Supplementary Note: Sequential Changes to a 65-Residue Minibinder against a Peptidase A2 Domain-Containing Protein

The site considered here poses a mixed chemical problem. Exposed strands and loops offer a binder greasy side chains, basic and acidic groups, and stretches of backbone whose polar atoms can still form hydrogen bonds. A binder has to cover the greasy parts, pair with the charges, and satisfy some of that backbone, all from one compact surface. The target is a Peptidase A2 domain-containing protein from the Parcubacteria group, and the sequence used may be a single domain of it.

Target sequence: MKRTKWKEYDYKIQAGPGMSWVHRPLIGIEVWTIGGGEKVPILAMIDSGTDGTVFHADIADTLGIDGSRCRPGTLGGIGSLEGFYTNVKIVIPDFNITYEAPVFFGKNLPMDGLLGQATFFPLFKIRFEKAINKFYVTVAV

Starting minibinder sequence: SIDNFKSDNPKVRKIFRSLRKELEKRGIENMSDEEFAQHLINFRTKVARLLGEEKANEILKKVKQ

This is the structural model for those sequences.
Amino acid sequence: MKRTKWKEYDYKIQAGPGMSWVHRPLIGIEVWTIGGGEKVPILAMIDSGTDGTVFHADIADTLGIDGSRCRPGTLGGIGSLEGFYTNVKIVIPDFNITYEAPVFFGKNLPMDGLLGQATFFPLFKIRFEKAINKFYVTVAV
Amino acid sequence: SIDNFKSDNPKVRKIFRSLRKELEKRGIENMSDEEFAQHLINFRTKVARLLGEEKANEILKKVKQ
Repeated sequence: MKRTKWKEYDYKIQAGPGMSWVHRPLIGIEVWTIGGGEKVPILAMIDSGTDGTVFHADIADTLGIDGSRCRPGTLGGIGSLEGFYTNVKIVIPDFNITYEAPVFFGKNLPMDGLLGQATFFPLFKIRFEKAINKFYVTVAV
Repeated sequence: SIDNFKSDNPKVRKIFRSLRKELEKRGIENMSDEEFAQHLINFRTKVARLLGEEKANEILKKVKQ
């Protein structure tokens, strides 16, 4: 079996609803166009409750992606999130890993990004230890 | 496992042969875990383009078995 080391992370504090503070499991990623010319670094939340990969639509604007030429959609749930689908490259610098994912770019997402079940979770193992505000990530493949 | 993987889809078989060629060229024993993972991720990406995310995850699981 090939040896894989777990990387340790602190949960990061963000402003939450109602002027509260929340601790979130955020990881640094770079979002790139498929062609590789444009990139945006963001902090994205590792979220087992999200089915796919979801980024704020402003990130697409920064990348130069014309959302009006992408497949439109609505992400379900309370308050319906309008947006569009397209593929991007995601780089995770801490692991020197690059992958392509279909992403929903949501116009009113209340954060930069969510890494969910369809692409991120099959590629990584994650241990959440919220009791000590730490989480651990390693490659699953 | 890499050695035991089979697929009825000829396009998947072609993508898998490309994966095997890259792994044999490099030698699995000479790769870091991250480098090996990247090769499997590239394979998954090609399958996902062909068959979608869910089927790509199923096929990747079979390759890893």

Both the complexes and the judgments of binding described here were computed from modelled interfaces, not measured. Whether any of these designs really binds is unknown.

In the starting model, binder helices 2 and 3 carried the interface. In helix 2, I41 sat against target I97, Y99 and L123, A37 against V139, and E34 against F95. D33 and F36 lay near K2. Q38 hydrogen-bonded to the backbone of T98 and R44 to that of A118, while R49 formed a salt bridge with E100, which T45 also touched. In helix 3, E53 contacted P102 and hydrogen-bonded to T119, N57 reached the A118 backbone and P122, and K64 reached the A140 backbone and V141. Each round below altered the parent sequence, meaning the best design up to that point.

Round 1. The changes were I28V, in the loop before helix 2, and A37E, in helix 2. Together they came out behind in the prediction, and the parent sequence was kept. I28 had no steady target contact, and V28 met M1 only marginally. A37 had packed against target V139; E37 kept that contact and added a salt bridge with R3, while binder E34 lost F95. A charged side chain may suit the greasy surroundings of V139 poorly, but the pair leaves each change's share unresolved.

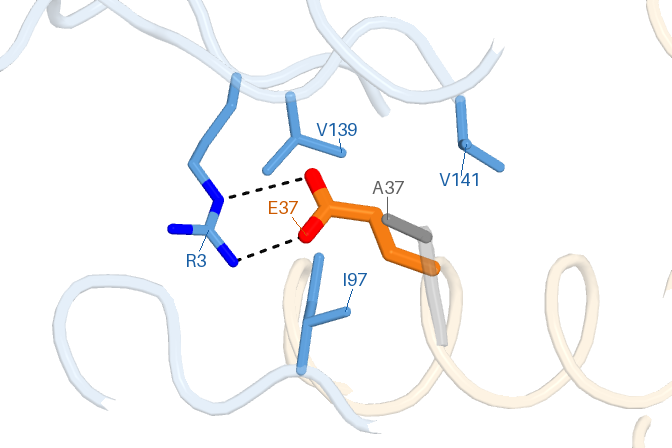
Close-up of A37E, with the old side chain in gray, the new one in orange, and target residues R3, I97, V139 and V141 in blue. The close-ups each come from a single predicted structure, whose polar contacts are dashed; the discussion ignores those that don't recur across predictions.

Round 2. Two helix 2 positions were altered, E34Y and I41V. The pair was computed to be unfavorable and was not carried forward. Y34 kept the contact with target F95 and gained K7 and V139. V41 held Y99 and L123 but lost I97, which I41 had covered. The smaller valine probably filled the greasy pocket less well, though this round alone could not separate the two changes.

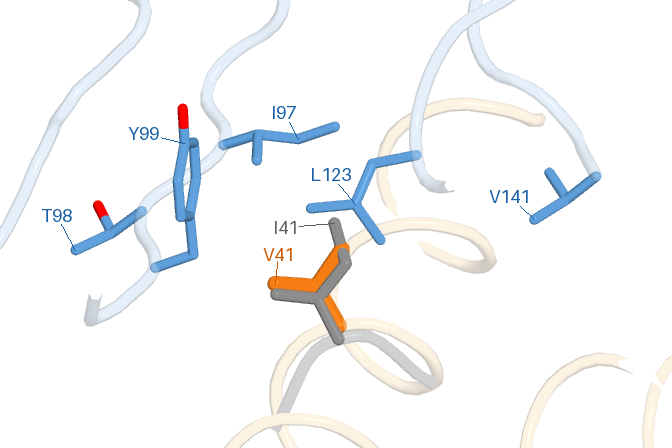
Close-up of I41V with target residues I97, T98, Y99, L123 and V141.

Round 3. This round combined R49E, in helix 2, with K64L, in helix 3. The combination was predicted to be harmful, so the parent sequence stood. R49 had formed a salt bridge with target E100, whereas E49 placed a second negative charge close to it. L64 still touched V141 but gave up K64's hydrogen bond to the A140 backbone. Charge repulsion at E100 is a likely contributor, but the loss at position 64 may also have counted.

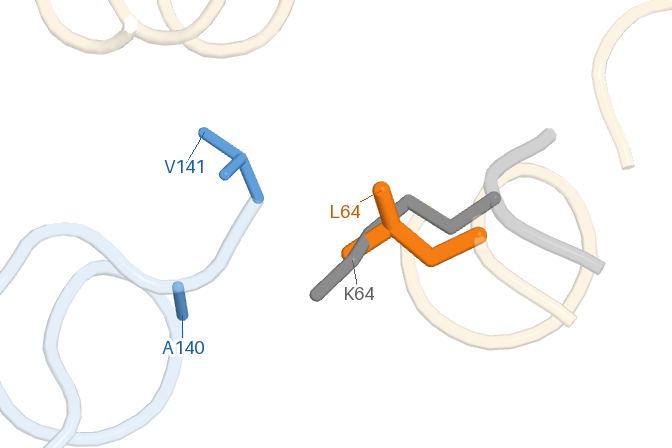
Close-up of K64L with target residues A140 and V141.

Round 4. The change was F36K, in helix 2. It was predicted to be harmless, with no real gain or loss, and was not adopted. F36 had rested against target K2; K36 instead brought a like charge near that lysine. Elsewhere, binder L60 picked up a contact with V141. That added greasy contact may have offset the less suitable charge.

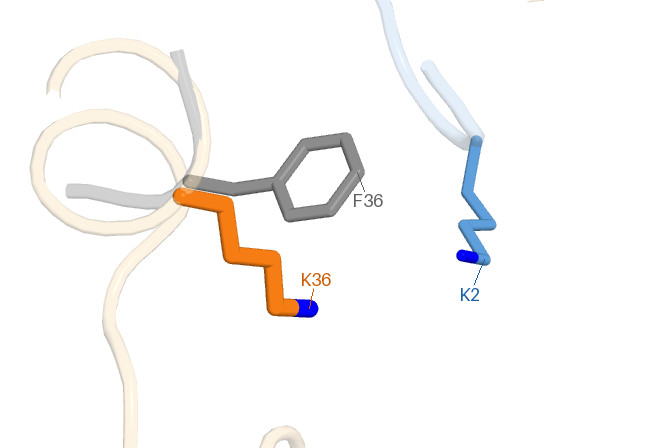
Close-up of F36K with target residue K2.

Round 5. E53P was introduced in helix 3. It fell far behind in the prediction, and E53 was retained. E53 had touched target P102 and hydrogen-bonded to T119, while the model could not place P53 with confidence. Proline's side chain has no polar group with which to replace the bond to T119, which may explain part of the loss.

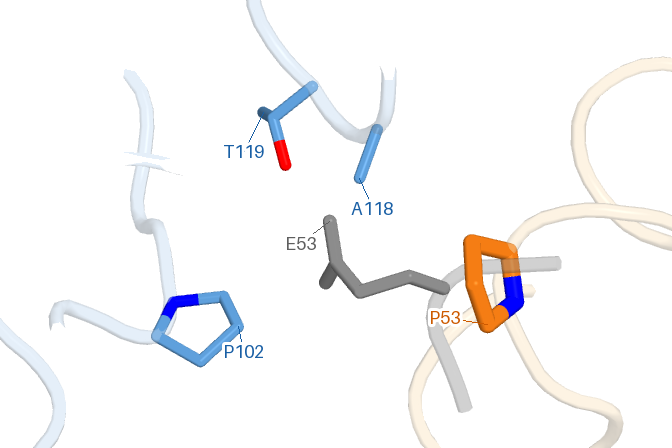
Close-up of E53P with target residues P102, A118 and T119.

Round 6. The change was E29M, in the loop before helix 2. It was computed to be neutral, and the parent sequence did not change. Neither E29 nor M29 made a steady contact with the target. Binder A37 no longer touched V139 in this model, yet the overall prediction barely moved. The likely reason is simply that position 29 had little direct role here.

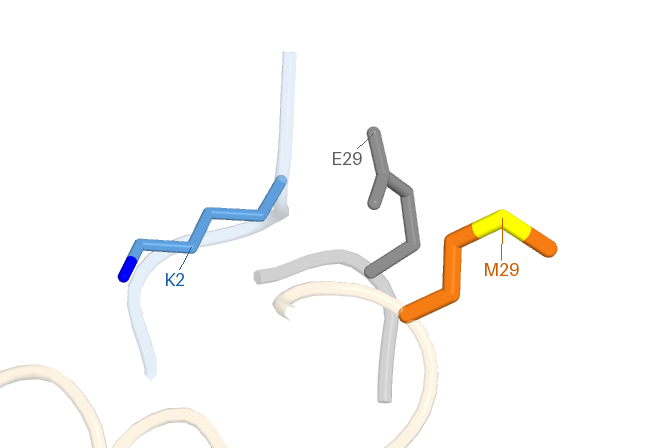
Close-up of E29M with target residue K2.

Round 7. S32T was made in the same loop, next to the start of helix 2. It came out ahead in the prediction and was carried forward, so T32 became part of the parent sequence. Neither the serine nor the threonine had a steady target contact, and no other contact was seen to change. The contacts therefore do not explain the gain.

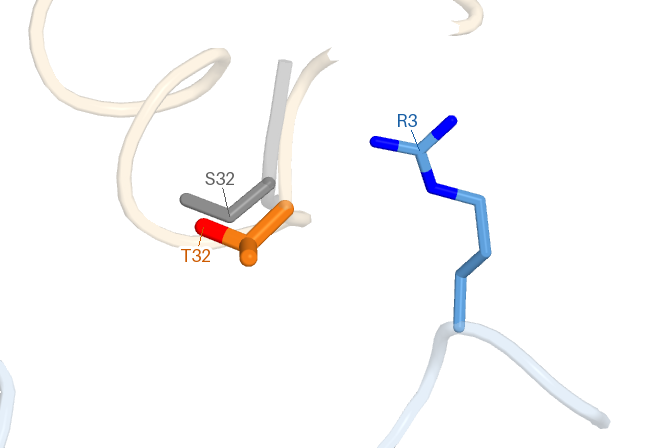
Close-up of S32T with target residue R3.

Round 8. E53P was tried again, now alongside T32. The change was once more computed to be strongly unfavorable, and E53 stayed. As before, the glutamate had met target P102 and hydrogen-bonded to T119. This time P53 made no steady contact at all. The repeat fits the earlier inference that losing a polar side chain near T119 is costly.

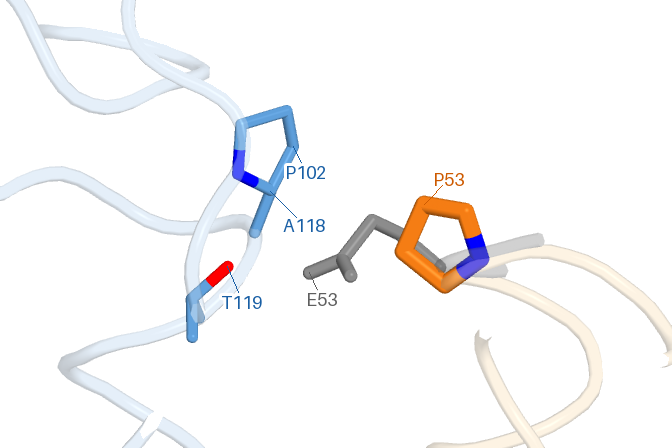
Close-up of E53P, in the background containing T32, with target residues P102, A118 and T119.

Round 9. The change was N57L, in helix 3. It was predicted to be harmful, and N57 was kept. Asparagine had hydrogen-bonded to the backbone of target A118 and touched P122; leucine preserved only the second contact. Binder R44 switched its hydrogen bond from the A118 backbone to that of E100, and binder E53 lost T119. A greasy side chain cannot replace asparagine's polar link to the backbone, which probably mattered here.

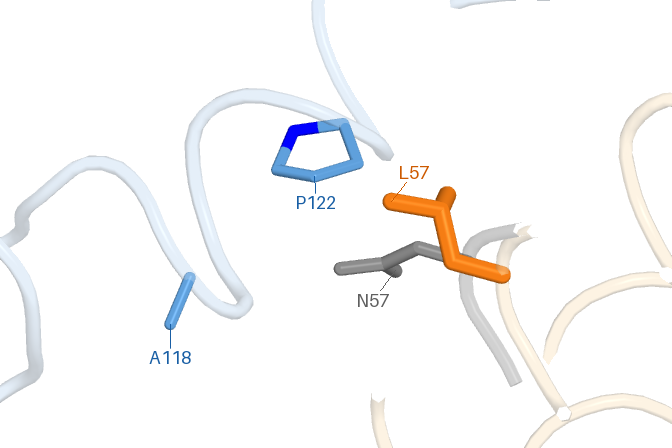
Close-up of N57L with target residues A118 and P122.

Round 10. I41V was tested alone in helix 2. It came out behind in the prediction, and I41 remained. V41 again held target Y99 and L123 but lost I97. New contacts from binder L40 to V141 and from R44 to T119 did not make up for this, and D33 lost V141. The result supports the inference that valine is slightly too small here, and shows that this change was unfavorable without E34Y.

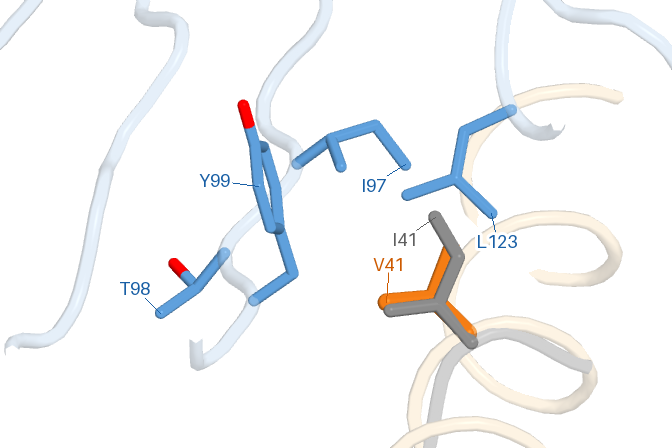
Close-up of I41V, made as a single change, with target residues I97, T98, Y99 and L123.

Round 11. Two changes near the start of helix 2 were made together, D33E and F36Y. The pair was computed to be favorable, and both changes were carried forward. In the parent model, D33 touched target R3 and V141 and hydrogen-bonded to the T4 backbone. E33 kept all of these and added M1, plus a backbone-to-backbone hydrogen bond with K2. F36 had touched V141, and Y36 added M1. Binder I28 also reached M1, and M31 formed a backbone-to-backbone bond with K2. Glutamate's extra length may have helped it reach M1, but the gain cannot be assigned to either change.

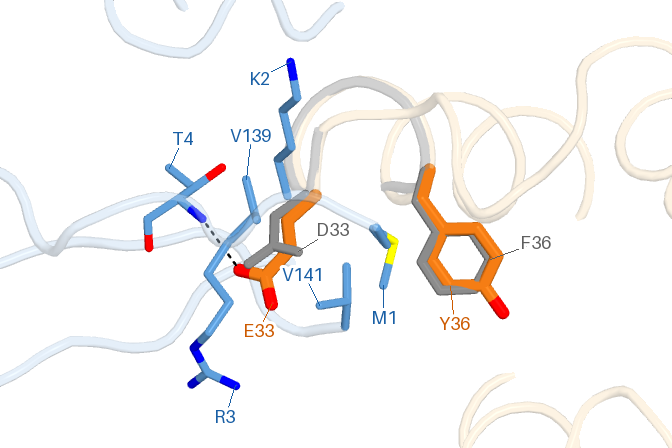
Close-up of D33E and F36Y with target residues M1, K2, R3, T4, V139 and V141.

Round 12. R44W was introduced in helix 2. The prediction put it far behind, and R44 was retained. Arginine had hydrogen-bonded to the backbone of target A118, whereas tryptophan could not be positioned reliably. Its bulky aromatic side chain is probably a poor substitute for a long, flexible, charged one at this spot.

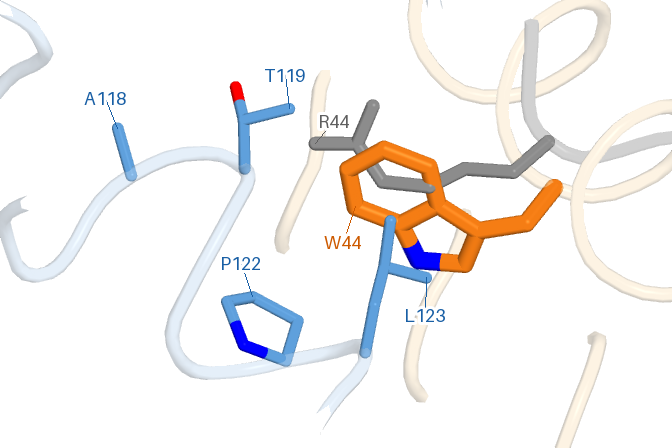
Close-up of R44W with target residues A118, T119, P122 and L123.

Round 13. The change was E34L, in helix 2. It was predicted to be harmless, neither helping nor hurting noticeably, and the parent sequence kept E34. Glutamate had touched target T4 and F95, with its backbone hydrogen-bonded to T4. Leucine held both contacts and added V139, but the backbone bond was gone, as was the contact between binder I28 and M1. Extra greasy contact and lost polar contact may have roughly cancelled.

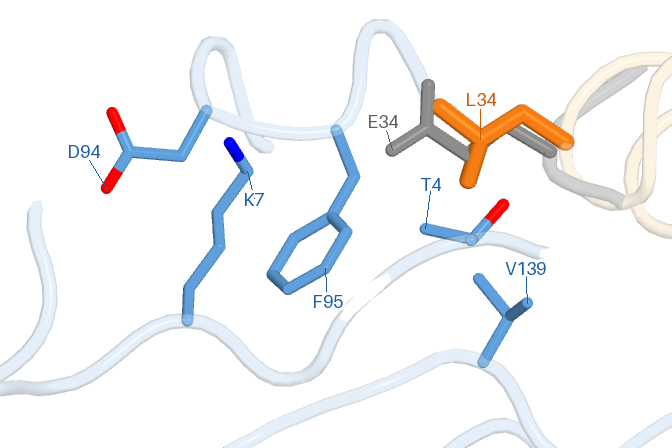
Close-up of E34L with target residues T4, K7, D94, F95 and V139.

Round 14. A37R, in helix 2, was combined with L60I, in helix 3. The pair was computed to be strongly unfavorable, and neither change was kept. R37 held target V139 and gained both contact with V141 and a hydrogen bond to its backbone. L60 had only grazed L123, and I60 made no steady contact. The whole binder shifted: E34 bonded to N96, and L40 and I41 met V141, while I28 and E33 lost M1 and M31 lost its backbone bond with K2. Arginine's bulk in alanine's place may have forced the shift, though L60I was also present.

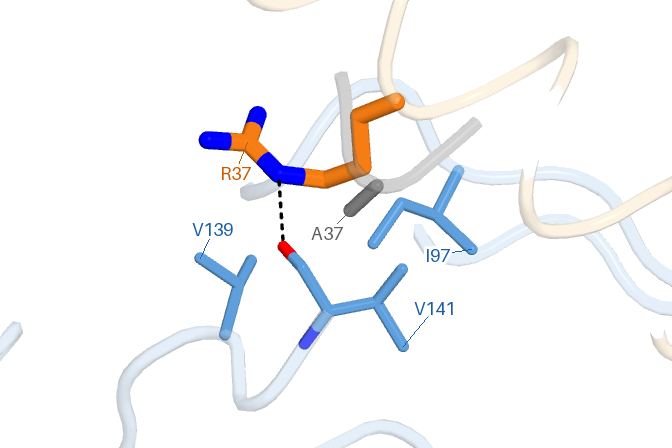
Close-up of A37R with target residues I97, V139 and V141.

Round 15. Y36L was made in helix 2. It was predicted to be strongly harmful, and Y36 stayed. Tyrosine had packed against target M1 and V141; leucine had no steady contact with either. Binder L40 gained V141, but I28 and E33 lost M1, and M31 lost its backbone bond with K2. Leucine, smaller and not aromatic, probably could not cover this corner as tyrosine did.

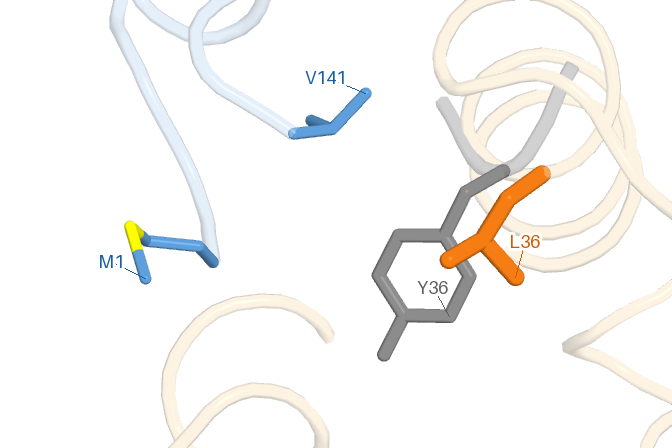
Close-up of Y36L with target residues M1 and V141.

Round 16. The changes were Q38G, in helix 2, and E53H, in helix 3. Together they fell far behind in the prediction, and both were dropped. Q38 had hydrogen-bonded to the backbone of target T98, and G38 made no steady contact. H53 touched E100, A101 and P102 but lost the bond to T119. Binder E34 gained a salt bridge with K7 and K64 a bond to the P122 backbone, while R44 lost A118. Glycine has no side chain to replace glutamine's bond, a plausible part of the cost, but the two changes were not separated.

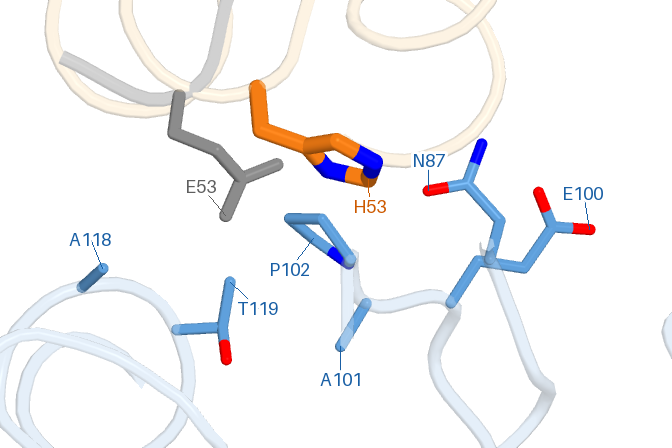
Close-up of E53H with target residues N87, E100, A101, P102, A118 and T119.

Round 17. A37V was tested alone in helix 2. It was computed to be strongly unfavorable, and A37 was retained. Valine kept target V139 and even added I97 and V141, and binder L40 also gained V141. Against that, I28 and E33 lost M1, and M31 lost its backbone bond with K2. The extra bulk may have disturbed the fit near the start of the helix, since more greasy contact at position 37 did not bring a better result.

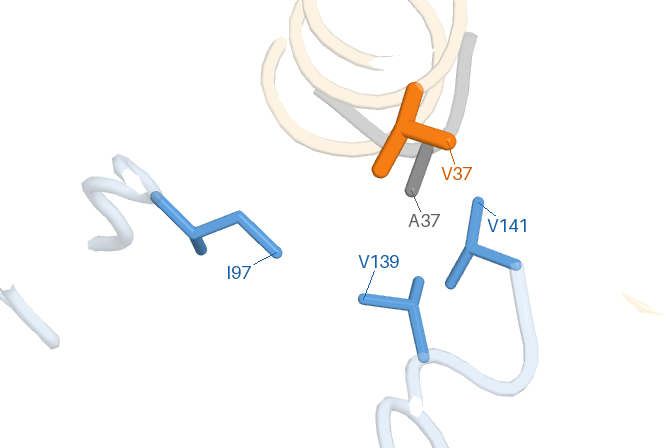
Close-up of A37V with target residues I97, V139 and V141.

Round 18. Two helix 2 changes, Q38R and R49A, were made together. The pair came out behind in the prediction, and the parent sequence was unchanged. R38 exchanged glutamine's hydrogen bond to the backbone of target T98 for one to the backbone of F95, and touched N96. A49 made no steady contact, ending the salt bridge with E100. Binder E33 gained a backbone hydrogen bond to T4. Losing the charge pair at E100 is a likely cause, though Q38R may have contributed.

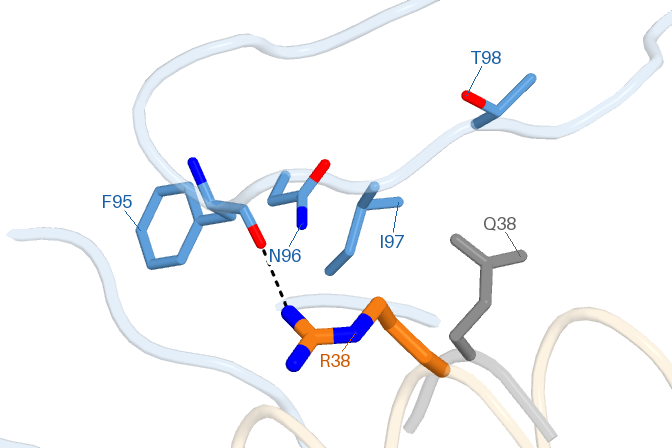
Close-up of Q38R with target residues F95, N96, I97 and T98.

Round 19. The change was K64R, in helix 3. It was predicted to be helpful and was carried forward. Lysine had hydrogen-bonded to the backbone of target A140. Arginine kept that bond, added one to the backbone of P122, and packed against A140 and V141. Elsewhere, binder E29 formed a backbone-to-backbone bond with M1, E34 touched V139, and L40 touched V141. Arginine can form more hydrogen bonds than lysine, which fits the added backbone link.

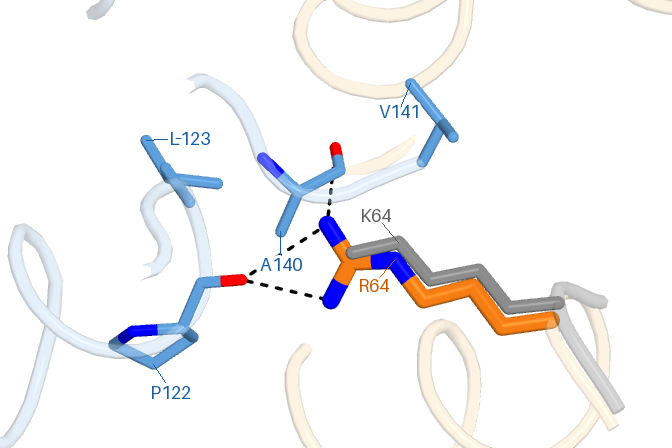
Close-up of K64R with target residues P122, L123, A140 and V141.

The last parent sequence was the overall best, and it was predicted to be far better than the starting design. It differed from the start by S32T, D33E, F36Y and K64R.

Final minibinder sequence: SIDNFKSDNPKVRKIFRSLRKELEKRGIENMTEEEYAQHLINFRTKVARLLGEEKANEILKKVRQ

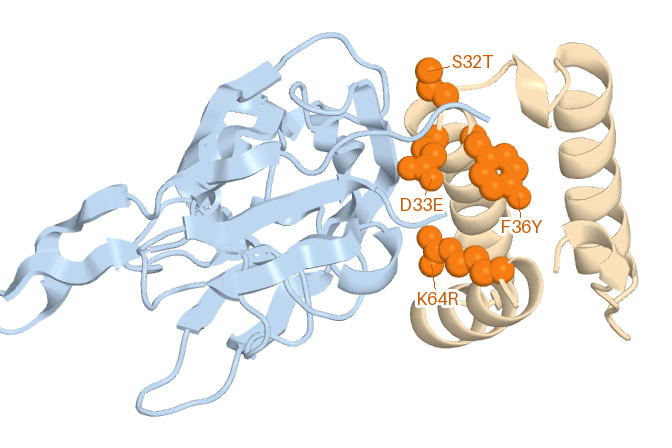
The whole final complex, with the target in pale blue, the binder in pale orange, and the side chains that differ from the start as orange spheres.

Taken together, the predictions favor a binder that covers the target's greasy patches snugly while reaching its backbone with polar side chains. At position 41, they favor isoleucine, which spans I97, Y99 and L123; valine fell short. At 37, they favor small alanine beside V139. Valine alone was strongly unfavorable there, and glutamate and arginine did no better, though each came with a second change. At 36, tyrosine against M1 and V141 was favored over leucine, although lysine in place of the original phenylalanine had been neutral in the starting background. Glutamate at 33 suits the M1 to T4 stretch, but its benefit was never separated from that of Y36.

Polar reach matters as much. The predictions favor arginine at 64 for the P122 and A140 backbone, asparagine at 57 and arginine at 44 for the A118 backbone, and glutamate at 53 for T119, where proline failed twice. Arginine at 49 to pair with E100 and glutamine at 38 to reach T98 also look worth keeping, although their replacements were tested only in pairs. Position 34 tolerated leucine, and threonine at 32 helped for reasons the contacts do not show. What to avoid, on this evidence, is added bulk at 37, a negative charge facing E100, and greasy side chains where a hydrogen bond to the target's backbone is needed.